The target is the glycine cleavage system H protein from *Levilactobacillus*, a small protein that carries a lipoyl group between the enzymes that break down glycine. The surface considered here poses a mixed chemical problem. Much of it is greasy, built from leucine, valine, proline and phenylalanine, but acidic side chains sit in and around that patch. A binder therefore has to bury nonpolar surface while giving the acids suitable partners.

The binder is a nanobody, a single antibody domain that reaches its target mainly through three loops, CDR1, CDR2 and CDR3. Every structure here is a model, and every effect is judged from computed interface scores, not from experiment.

Target sequence: MIDRLETSADALWLTPQAPGIVRLGFADNGRELVGPVKHLTWQTQTGRVNLGDPFLMVEGTKETIVLRFPLAGRIKQINPDLVAHPEWLDTHNDARDWMVDLDDE

Starting nanobody: EVQLVESGGGLVQAGGSLGLSCSASGLISRNDQLGWYRQAPGKQREFVARIIGDSYIKYADTVKGRFTISRDNAKNTVYLQMNSLKPEDTAVYYCSSLDLSGDEYWGQGTLVTVSS

Predicted structure:
Amino acid sequence: MIDRLETSADALWLTPQAPGIVRLGFADNGRELVGPVKHLTWQTQTGRVNLGDPFLMVEGTKETIVLRFPLAGRIKQINPDLVAHPEWLDTHNDARDWMVDLDDE
Amino acid sequence: EVQLVESGGGLVQAGGSLGLSCSASGLISRNDQLGWYRQAPGKQREFVARIIGDSYIKYADTVKGRFTISRDNAKNTVYLQMNSLKPEDTAVYYCSSLDLSGDEYWGQGTLVTVSS
């Protein structure tokens, strides 16, 4: 299991969703590191969070990583379907591989 | 340890444009927060612009629509393009970085003077 902030940062993509709202999702560097995803465990699903707080543990066939917030904010929503569909993280698909919407204000 | 060096400051007439650069030495992660702040004489340092990752960008309301932040990861450089400059934009402009461990780094600043 890898739990390093640099590794977590490289495994995330960030896109604007609305004024003050950023969407976090699973980047190709994360896919390459963990291999096919087997299991997901949410660490934080609601509330205010700080830089570096954990939010998702991703277990793949090659490696397990812990994803941590790259900025502070308030969780607006999580992707509720990911725990039931961990394999959605195996390919980039905007509707499926997003994880968290974060209000940074 | 990161060192930041700003360049591109100078004197420009109101309505004009000026581009600032900030070169970083040392290790910068793709998702470190990179930004620009400014401080006019006798005033508090204020936020101007920030970029996280490739495309998550935020601007102060006072510069929105006129200033553009960007980054070039291959060159380890962040940019601030300033258009439609006003005398109120006169300040020393500082580049900053904030890594995921919460360590914050600042440049020495570059002076921008906007004359009427």

Residues are numbered sequentially along each chain, not by an antibody scheme. In the starting model, CDR1 places R30 and N31 against the target's A9, D10 and L12, where their side chains hydrogen-bond to backbone. In CDR2, I52 packs on the target's L14 and L71, Y56 covers L14, P16 and V22 and hydrogen-bonds to D104, and R50 and K58 form salt bridges with D104 and E105. In CDR3, L100 packs on the target's L5, A9 and P70. Each mutant below is compared with the best design so far, which at first is this starting nanobody.

## Mutant 1: R50→E

The substitution replaces a positive side chain in CDR2 with a negative one. The mutant is much less likely to bind, by the model, and the starting design is kept. R50 forms a salt bridge with the target's D104. With E50, the model finds no placement of the nanobody that it can trust. A likely reason is charge: glutamate cannot pair with an aspartate and would tend to repel it.

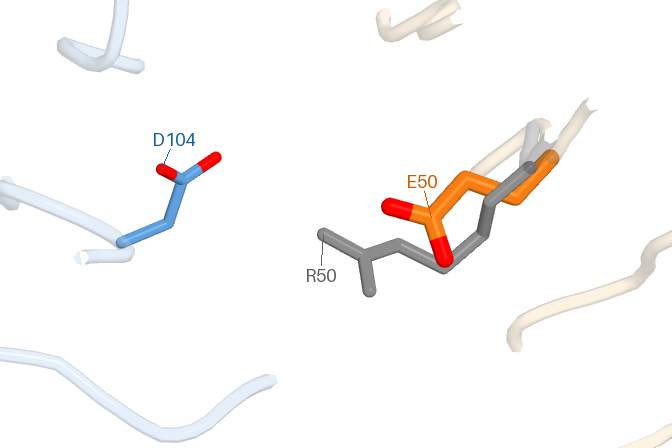
R50→E in CDR2, with the old side chain in gray, the new one in orange and the target's D104 in blue. Each close-up shows one of several predicted models, with close polar atoms joined by dashes; some don't hold up in repeat predictions, and the text doesn't count them.

## Mutant 2: D99→N

Here a negative CDR3 residue becomes a neutral one of nearly the same size. The mutant scores far above the starting design and becomes the best design so far. Yet residue 99 makes only marginal contact with the target's L51, before and after. Elsewhere, N31 now packs on the target's L14 and L100 on R68, while the R30 side chain loses its hydrogen bond to the backbone of D10. These modest shifts do not clearly explain so large a gain. Removing a negative charge beside a target surface rich in acids may contribute.

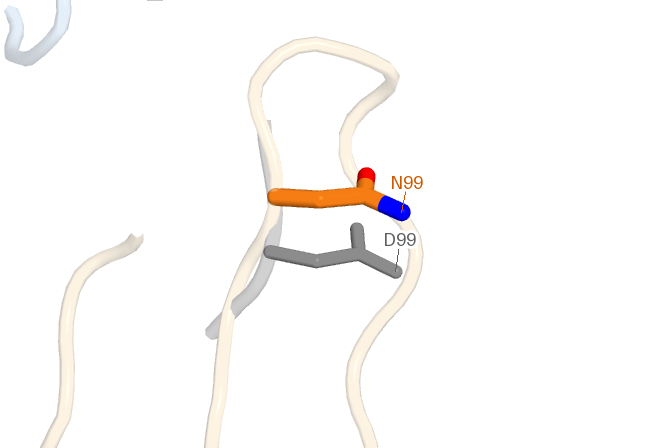
D99→N in CDR3, where no target residue is close enough to be drawn.

## Mutant 3: L98→G

In this mutant, a CDR3 leucine is cut back to glycine, which has no side chain. The substitution is predicted to weaken binding greatly, so L98 stays. L98 packs on the target's L51, and G98 makes no lasting contact. N31 gains a hydrogen bond to D10, and the K58 side chain gains one to the backbone of E105. Against that, L27 and S29 lose their packing on E6, and the R30 backbone loses its hydrogen bond to D10. The loss of nonpolar surface over L51 probably matters most.

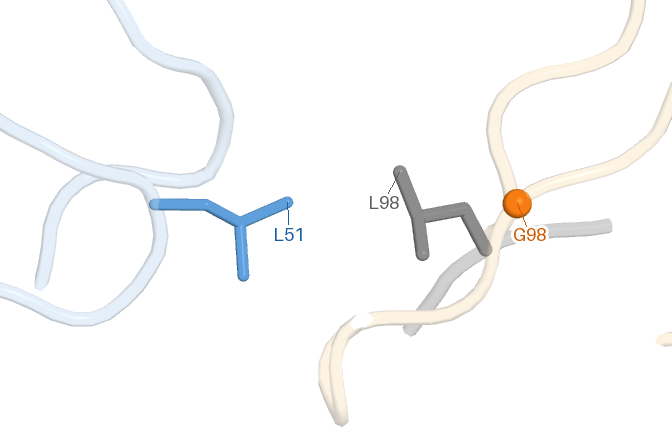
L98→G in CDR3, beside the target's L51.

## Mutant 4: L100→G

The same kind of truncation is now made two residues along, at L100. By the score, this mutant is far inferior, and the best design so far is unchanged. L100 packs on the target's L5, A9, R68 and P70, a broader set of neighbors than L98 has. With glycine there, no reliable bound arrangement emerges from the model. The simplest inference is that the site needs a nonpolar side chain at this point, and glycine offers none.

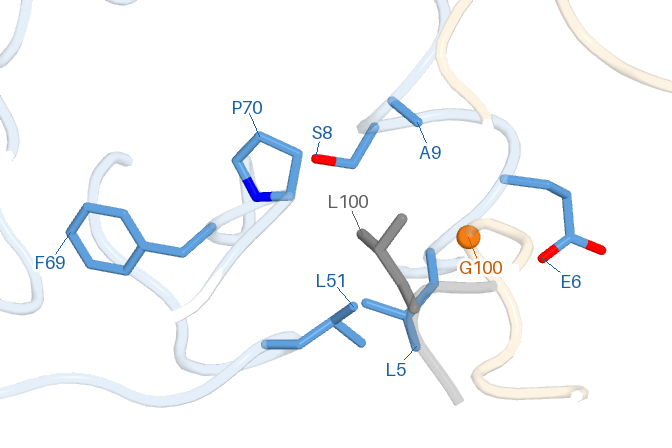
L100→G in CDR3, with the target's L5, E6, S8, A9, L51, F69 and P70.

## Mutant 5: Y56→K

An aromatic CDR2 residue gives way to a long, positively charged one. The result scores far below the best design so far and is not carried forward. Y56 does two jobs: it packs on the target's P16, V22, L71 and D104, and it hydrogen-bonds to D104. Lysine could in principle pair with the aspartate, but the model yields no dependable pose. Presumably its charge does not make up for losing the aromatic ring over the nonpolar residues.

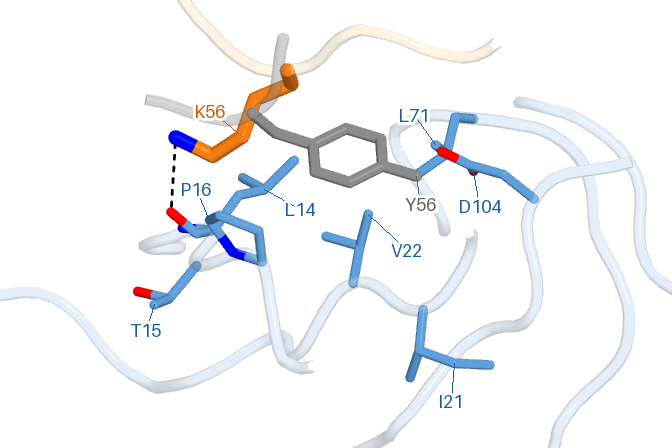
Y56→K in CDR2, with the target's L14, T15, P16, I21, V22, L71 and D104.

## Mutant 6: K58→H

This substitution, also in CDR2, trades lysine for the smaller, more weakly basic histidine. Binding is predicted to be much weaker, and K58 is retained. In the best design so far, K58 has no lasting contact with the target, whereas H58 hydrogen-bonds to D104. That apparent gain comes with losses: R50 no longer forms its salt bridge with D104, S29 leaves E6 and L100 leaves R68. Histidine may be competing with R50 for the same aspartate, a poor exchange if so.

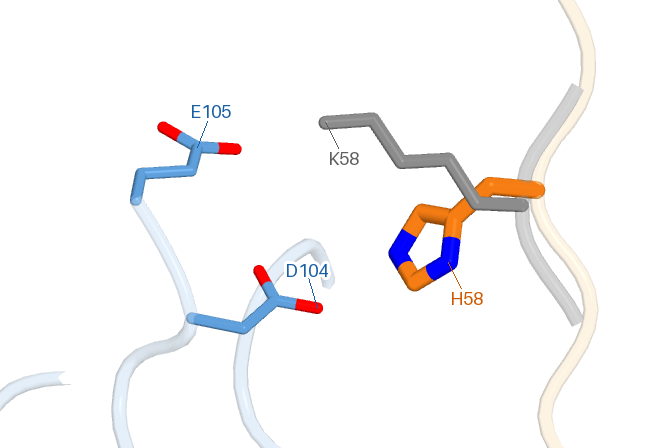
K58→H in CDR2, near the target's D104 and E105.

## Mutant 7: Y56→R

Position 56 is tested again, this time with arginine. The mutant is far less likely to bind, by the model, than the best design so far, which keeps its tyrosine. The nanobody also moves to a different place on the target. There R56 packs on the target's W13 and H92 and forms salt bridges with D94 and D97, but it lies close to the target's R31, which has the same charge. Arginine finds acidic partners, then, but away from the patch that Y56 covers. As with lysine, the missing aromatic ring is a plausible cause.

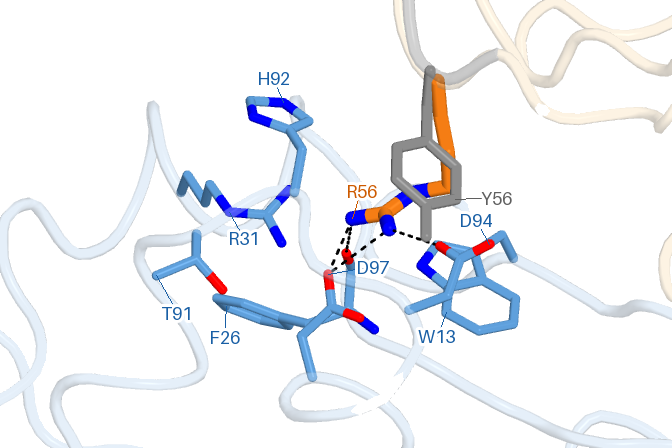
Y56→R in CDR2, with the old binder laid onto the new pose, near the target's W13, F26, R31, T91, H92, D94 and D97.

## Mutant 8: L100→S

Serine, small and polar, replaces leucine at position 100. The mutant is inferior by a wide margin, by the score, and L100 remains. The leucine's packing on the target's L5, A9, R68 and P70 has no counterpart here, because the model gives no trustworthy pose for S100. Serine is both too short to fill the leucine's space and too polar to suit nonpolar neighbors. Either property could account for the result.

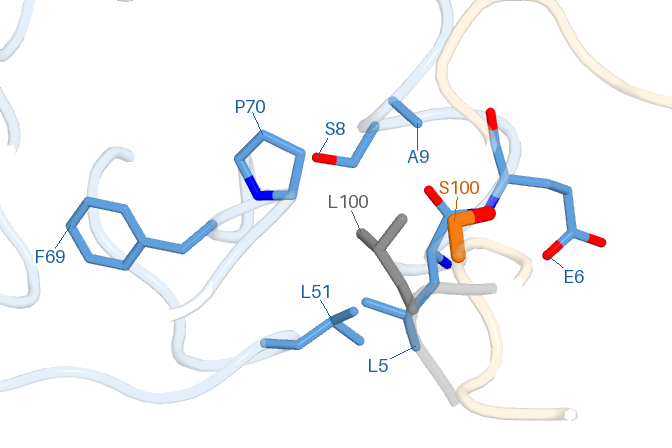
L100→S in CDR3, with the target's L5, E6, S8, A9, L51, F69 and P70.

## Mutant 9: Y56→D

This time the CDR2 tyrosine becomes a short, negatively charged aspartate. Binding is predicted to weaken greatly, and Y56 is kept. The tyrosine's packing on P16, V22 and L71 and its hydrogen bond to D104 are replaced by no pose the model can support. Aspartate lacks the ring, and it would also bring a second negative charge toward the target's D104. Both features probably count against it.

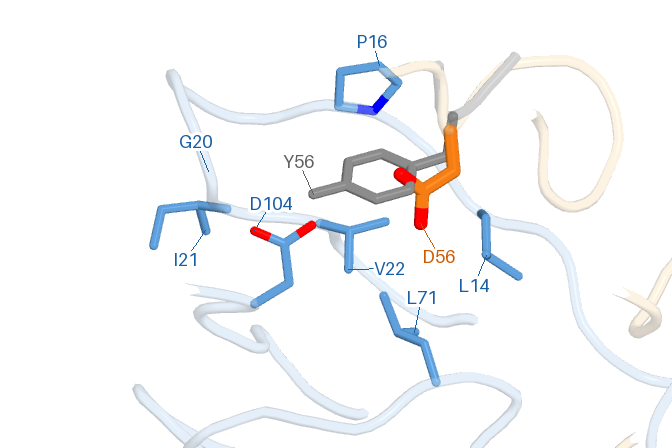
Y56→D in CDR2, laid onto the earlier design's pose, with the target's L14, P16, G20, I21, V22, L71 and D104.

## Mutant 10: R30→L

In CDR1, a positive arginine becomes a nonpolar leucine. The mutant scores far below the best design so far, so R30 stays. R30 packs on the target's D10 and hydrogen-bonds to it through its backbone. L30 has no lasting contact. Nearby, L27 and S29 lose their packing on E6 and N31 its packing on L14, while the K58 side chain gains a hydrogen bond to the backbone of D104. A plausible reading is that leucine is a poor neighbor for a charged aspartate.

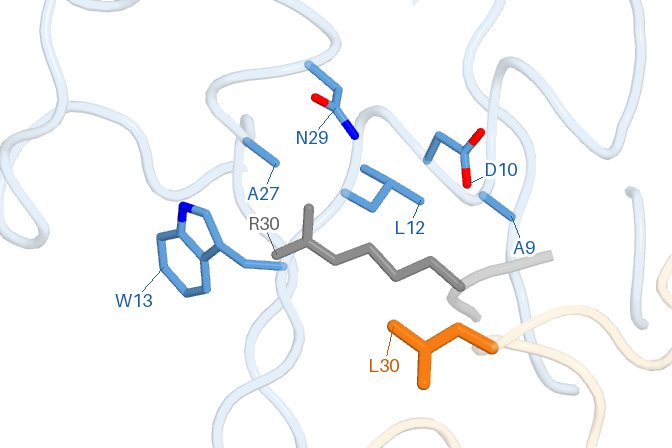
R30→L in CDR1, with the target's A9, D10, L12, W13, A27 and N29.

## Mutant 11: L100→F

Phenylalanine brings a larger, aromatic but still nonpolar side chain to position 100. The model rates the mutant about as likely to bind as the best design so far, which is left unchanged. F100 keeps all the leucine's neighbors, L5, A9, R68 and P70, and adds the target's F69. S29 loses its packing on E6. The extra contact brings no clear benefit, perhaps because the smaller leucine already satisfies this nonpolar spot.

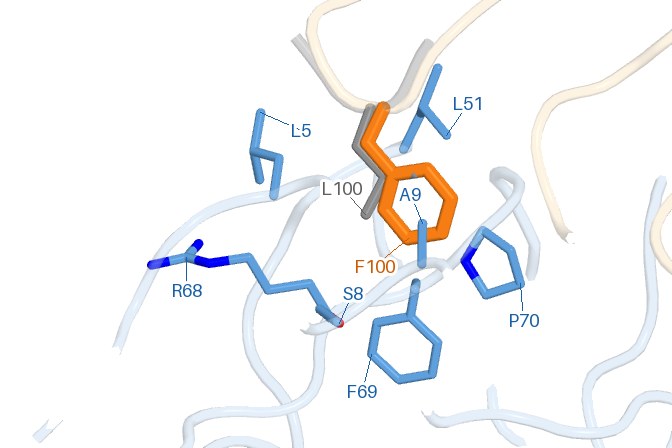
L100→F in CDR3, with the target's L5, S8, A9, L51, R68, F69 and P70.

## Mutant 12: L98→I

Leucine becomes isoleucine at position 98, a change of shape but not of size or polarity. The mutant is inferior by the score, and L98 is retained. L98 packs on the target's L51, but I98 only grazes it. Since both side chains are equally greasy, the likely difference is shape: isoleucine branches closer to the backbone and seems to reach L51 less well.

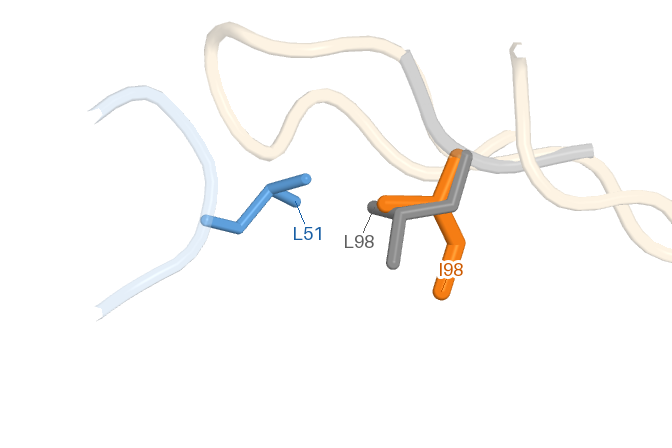
L98→I in CDR3, beside the target's L51.

## Mutant 13: L100→I

The same exchange is made at position 100. Here the mutant is superior by the score and becomes the best design so far, carrying both N99 and I100. I100 still packs on the target's L5, R68 and P70. It gives up A9 and gains F69, while S29 loses its packing on E6. The count of neighbors hardly explains the improvement. Isoleucine keeps the leucine's size and nonpolar character, so its branched shape may simply fit better here.

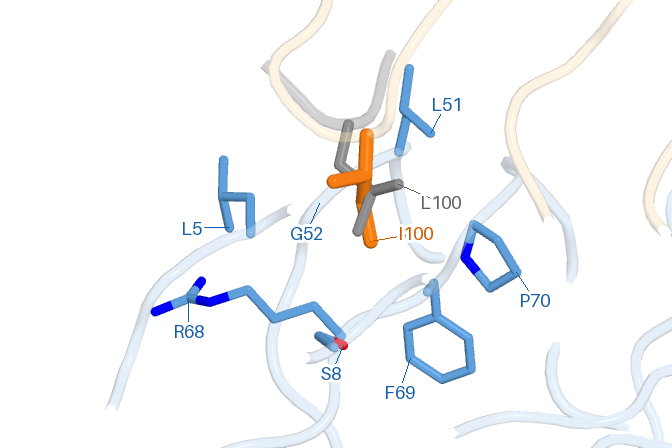
L100→I in CDR3, with the target's L5, S8, L51, G52, R68, F69 and P70.

## Mutant 14: I100→V

Valine keeps the branched shape of isoleucine but is one carbon shorter. The mutant is much less likely to bind, by the model, and I100 is kept. V100 still packs on the target's L5 and P70 but no longer reaches R68 or F69. Branching alone is evidently not enough in the model; the side chain probably also needs isoleucine's length.

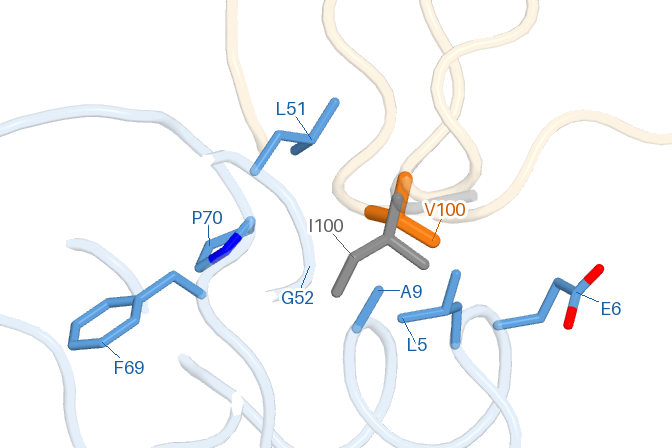
I100→V in CDR3, with the target's L5, E6, A9, L51, G52, F69 and P70.

## Mutant 15: Y56→R

Arginine returns to position 56, now alongside I100. Once more the mutant scores far below the best design so far, and Y56 remains. The tyrosine's contacts with P16, V22, L71 and D104 are as before, but this time R56 gives no reliable pose at all, not even a relocated one. The earlier inference still fits: a positive charge does not replace an aromatic ring on this nonpolar patch.

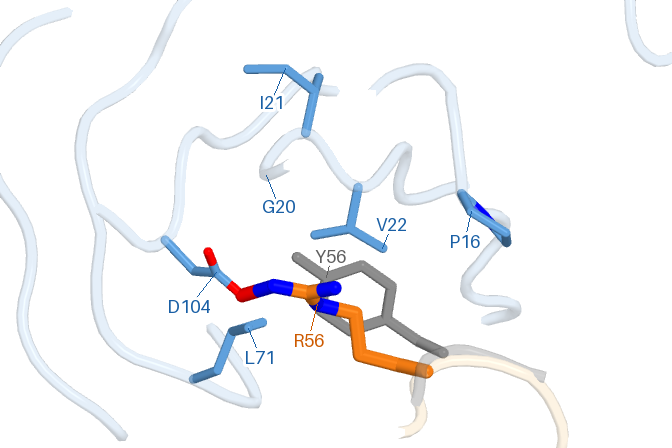
Y56→R in CDR2, with the target's P16, G20, I21, V22, L71 and D104.

## Mutant 16: S101→R

A small CDR3 serine at the edge of the contact becomes a long, positive arginine. The score is essentially unchanged, and S101 is kept. S101 scarcely meets the target's L5, whereas R101 packs on it and forms a salt bridge with E6. The contacts alone would suggest a gain, so they do not explain the result. One possibility is that the new salt bridge is offset by the cost of taking both charges out of water.

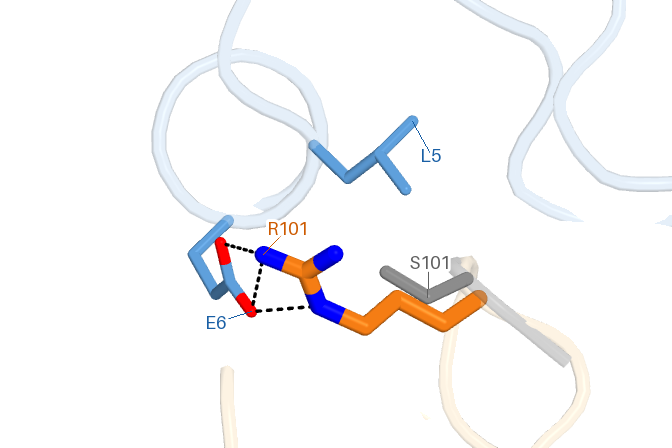
S101→R in CDR3, with the target's L5 and E6.

## The best design overall

The best design overall carries two substitutions, D99→N and L100→I, and scores far above the starting nanobody. The model has moderate confidence in its interface.

Final nanobody: EVQLVESGGGLVQAGGSLGLSCSASGLISRNDQLGWYRQAPGKQREFVARIIGDSYIKYADTVKGRFTISRDNAKNTVYLQMNSLKPEDTAVYYCSSLNISGDEYWGQGTLVTVSS

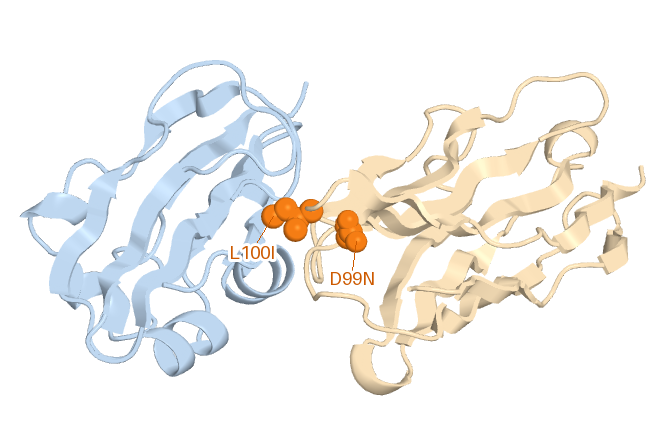
The whole final complex, with the target in pale blue, the binder in pale orange and the side chains that differ from the start as orange spheres.

## What this target wants from a binder

The predictions favor a binder that covers the greasy patch with well-shaped nonpolar side chains and meets the nearby acids with positive or hydrogen-bonding ones.

Position 56 carries much of the interface. Tyrosine suits it, with a ring for P16, V22 and L71 and a hydrogen bond to D104; lysine, arginine and aspartate all score far worse. Position 100 favors a nonpolar side chain of at least leucine's size. Isoleucine is best, leucine and phenylalanine score alike, and valine, serine and glycine are best avoided. Position 98 favors leucine over L51, with isoleucine worse and glycine much worse.

Charge matters around the rim. At position 50, the predictions favor arginine facing D104 and disfavor glutamate. Arginine is also preferred to leucine at position 30, near D10. Lysine is preferred to histidine at position 58, though its own contacts are unsteady and the reason is less certain. At position 99, neutral asparagine is strongly favored over aspartate, even though neither makes much contact. Position 101 appears tolerant, since an added salt bridge there changes little.

I52, N31 and Q33 also touch the target in the final model, through packing on L14 and L71 and through hydrogen bonds to the backbone of A9, L12 and P70. They were never varied, so their importance remains untested even by computation.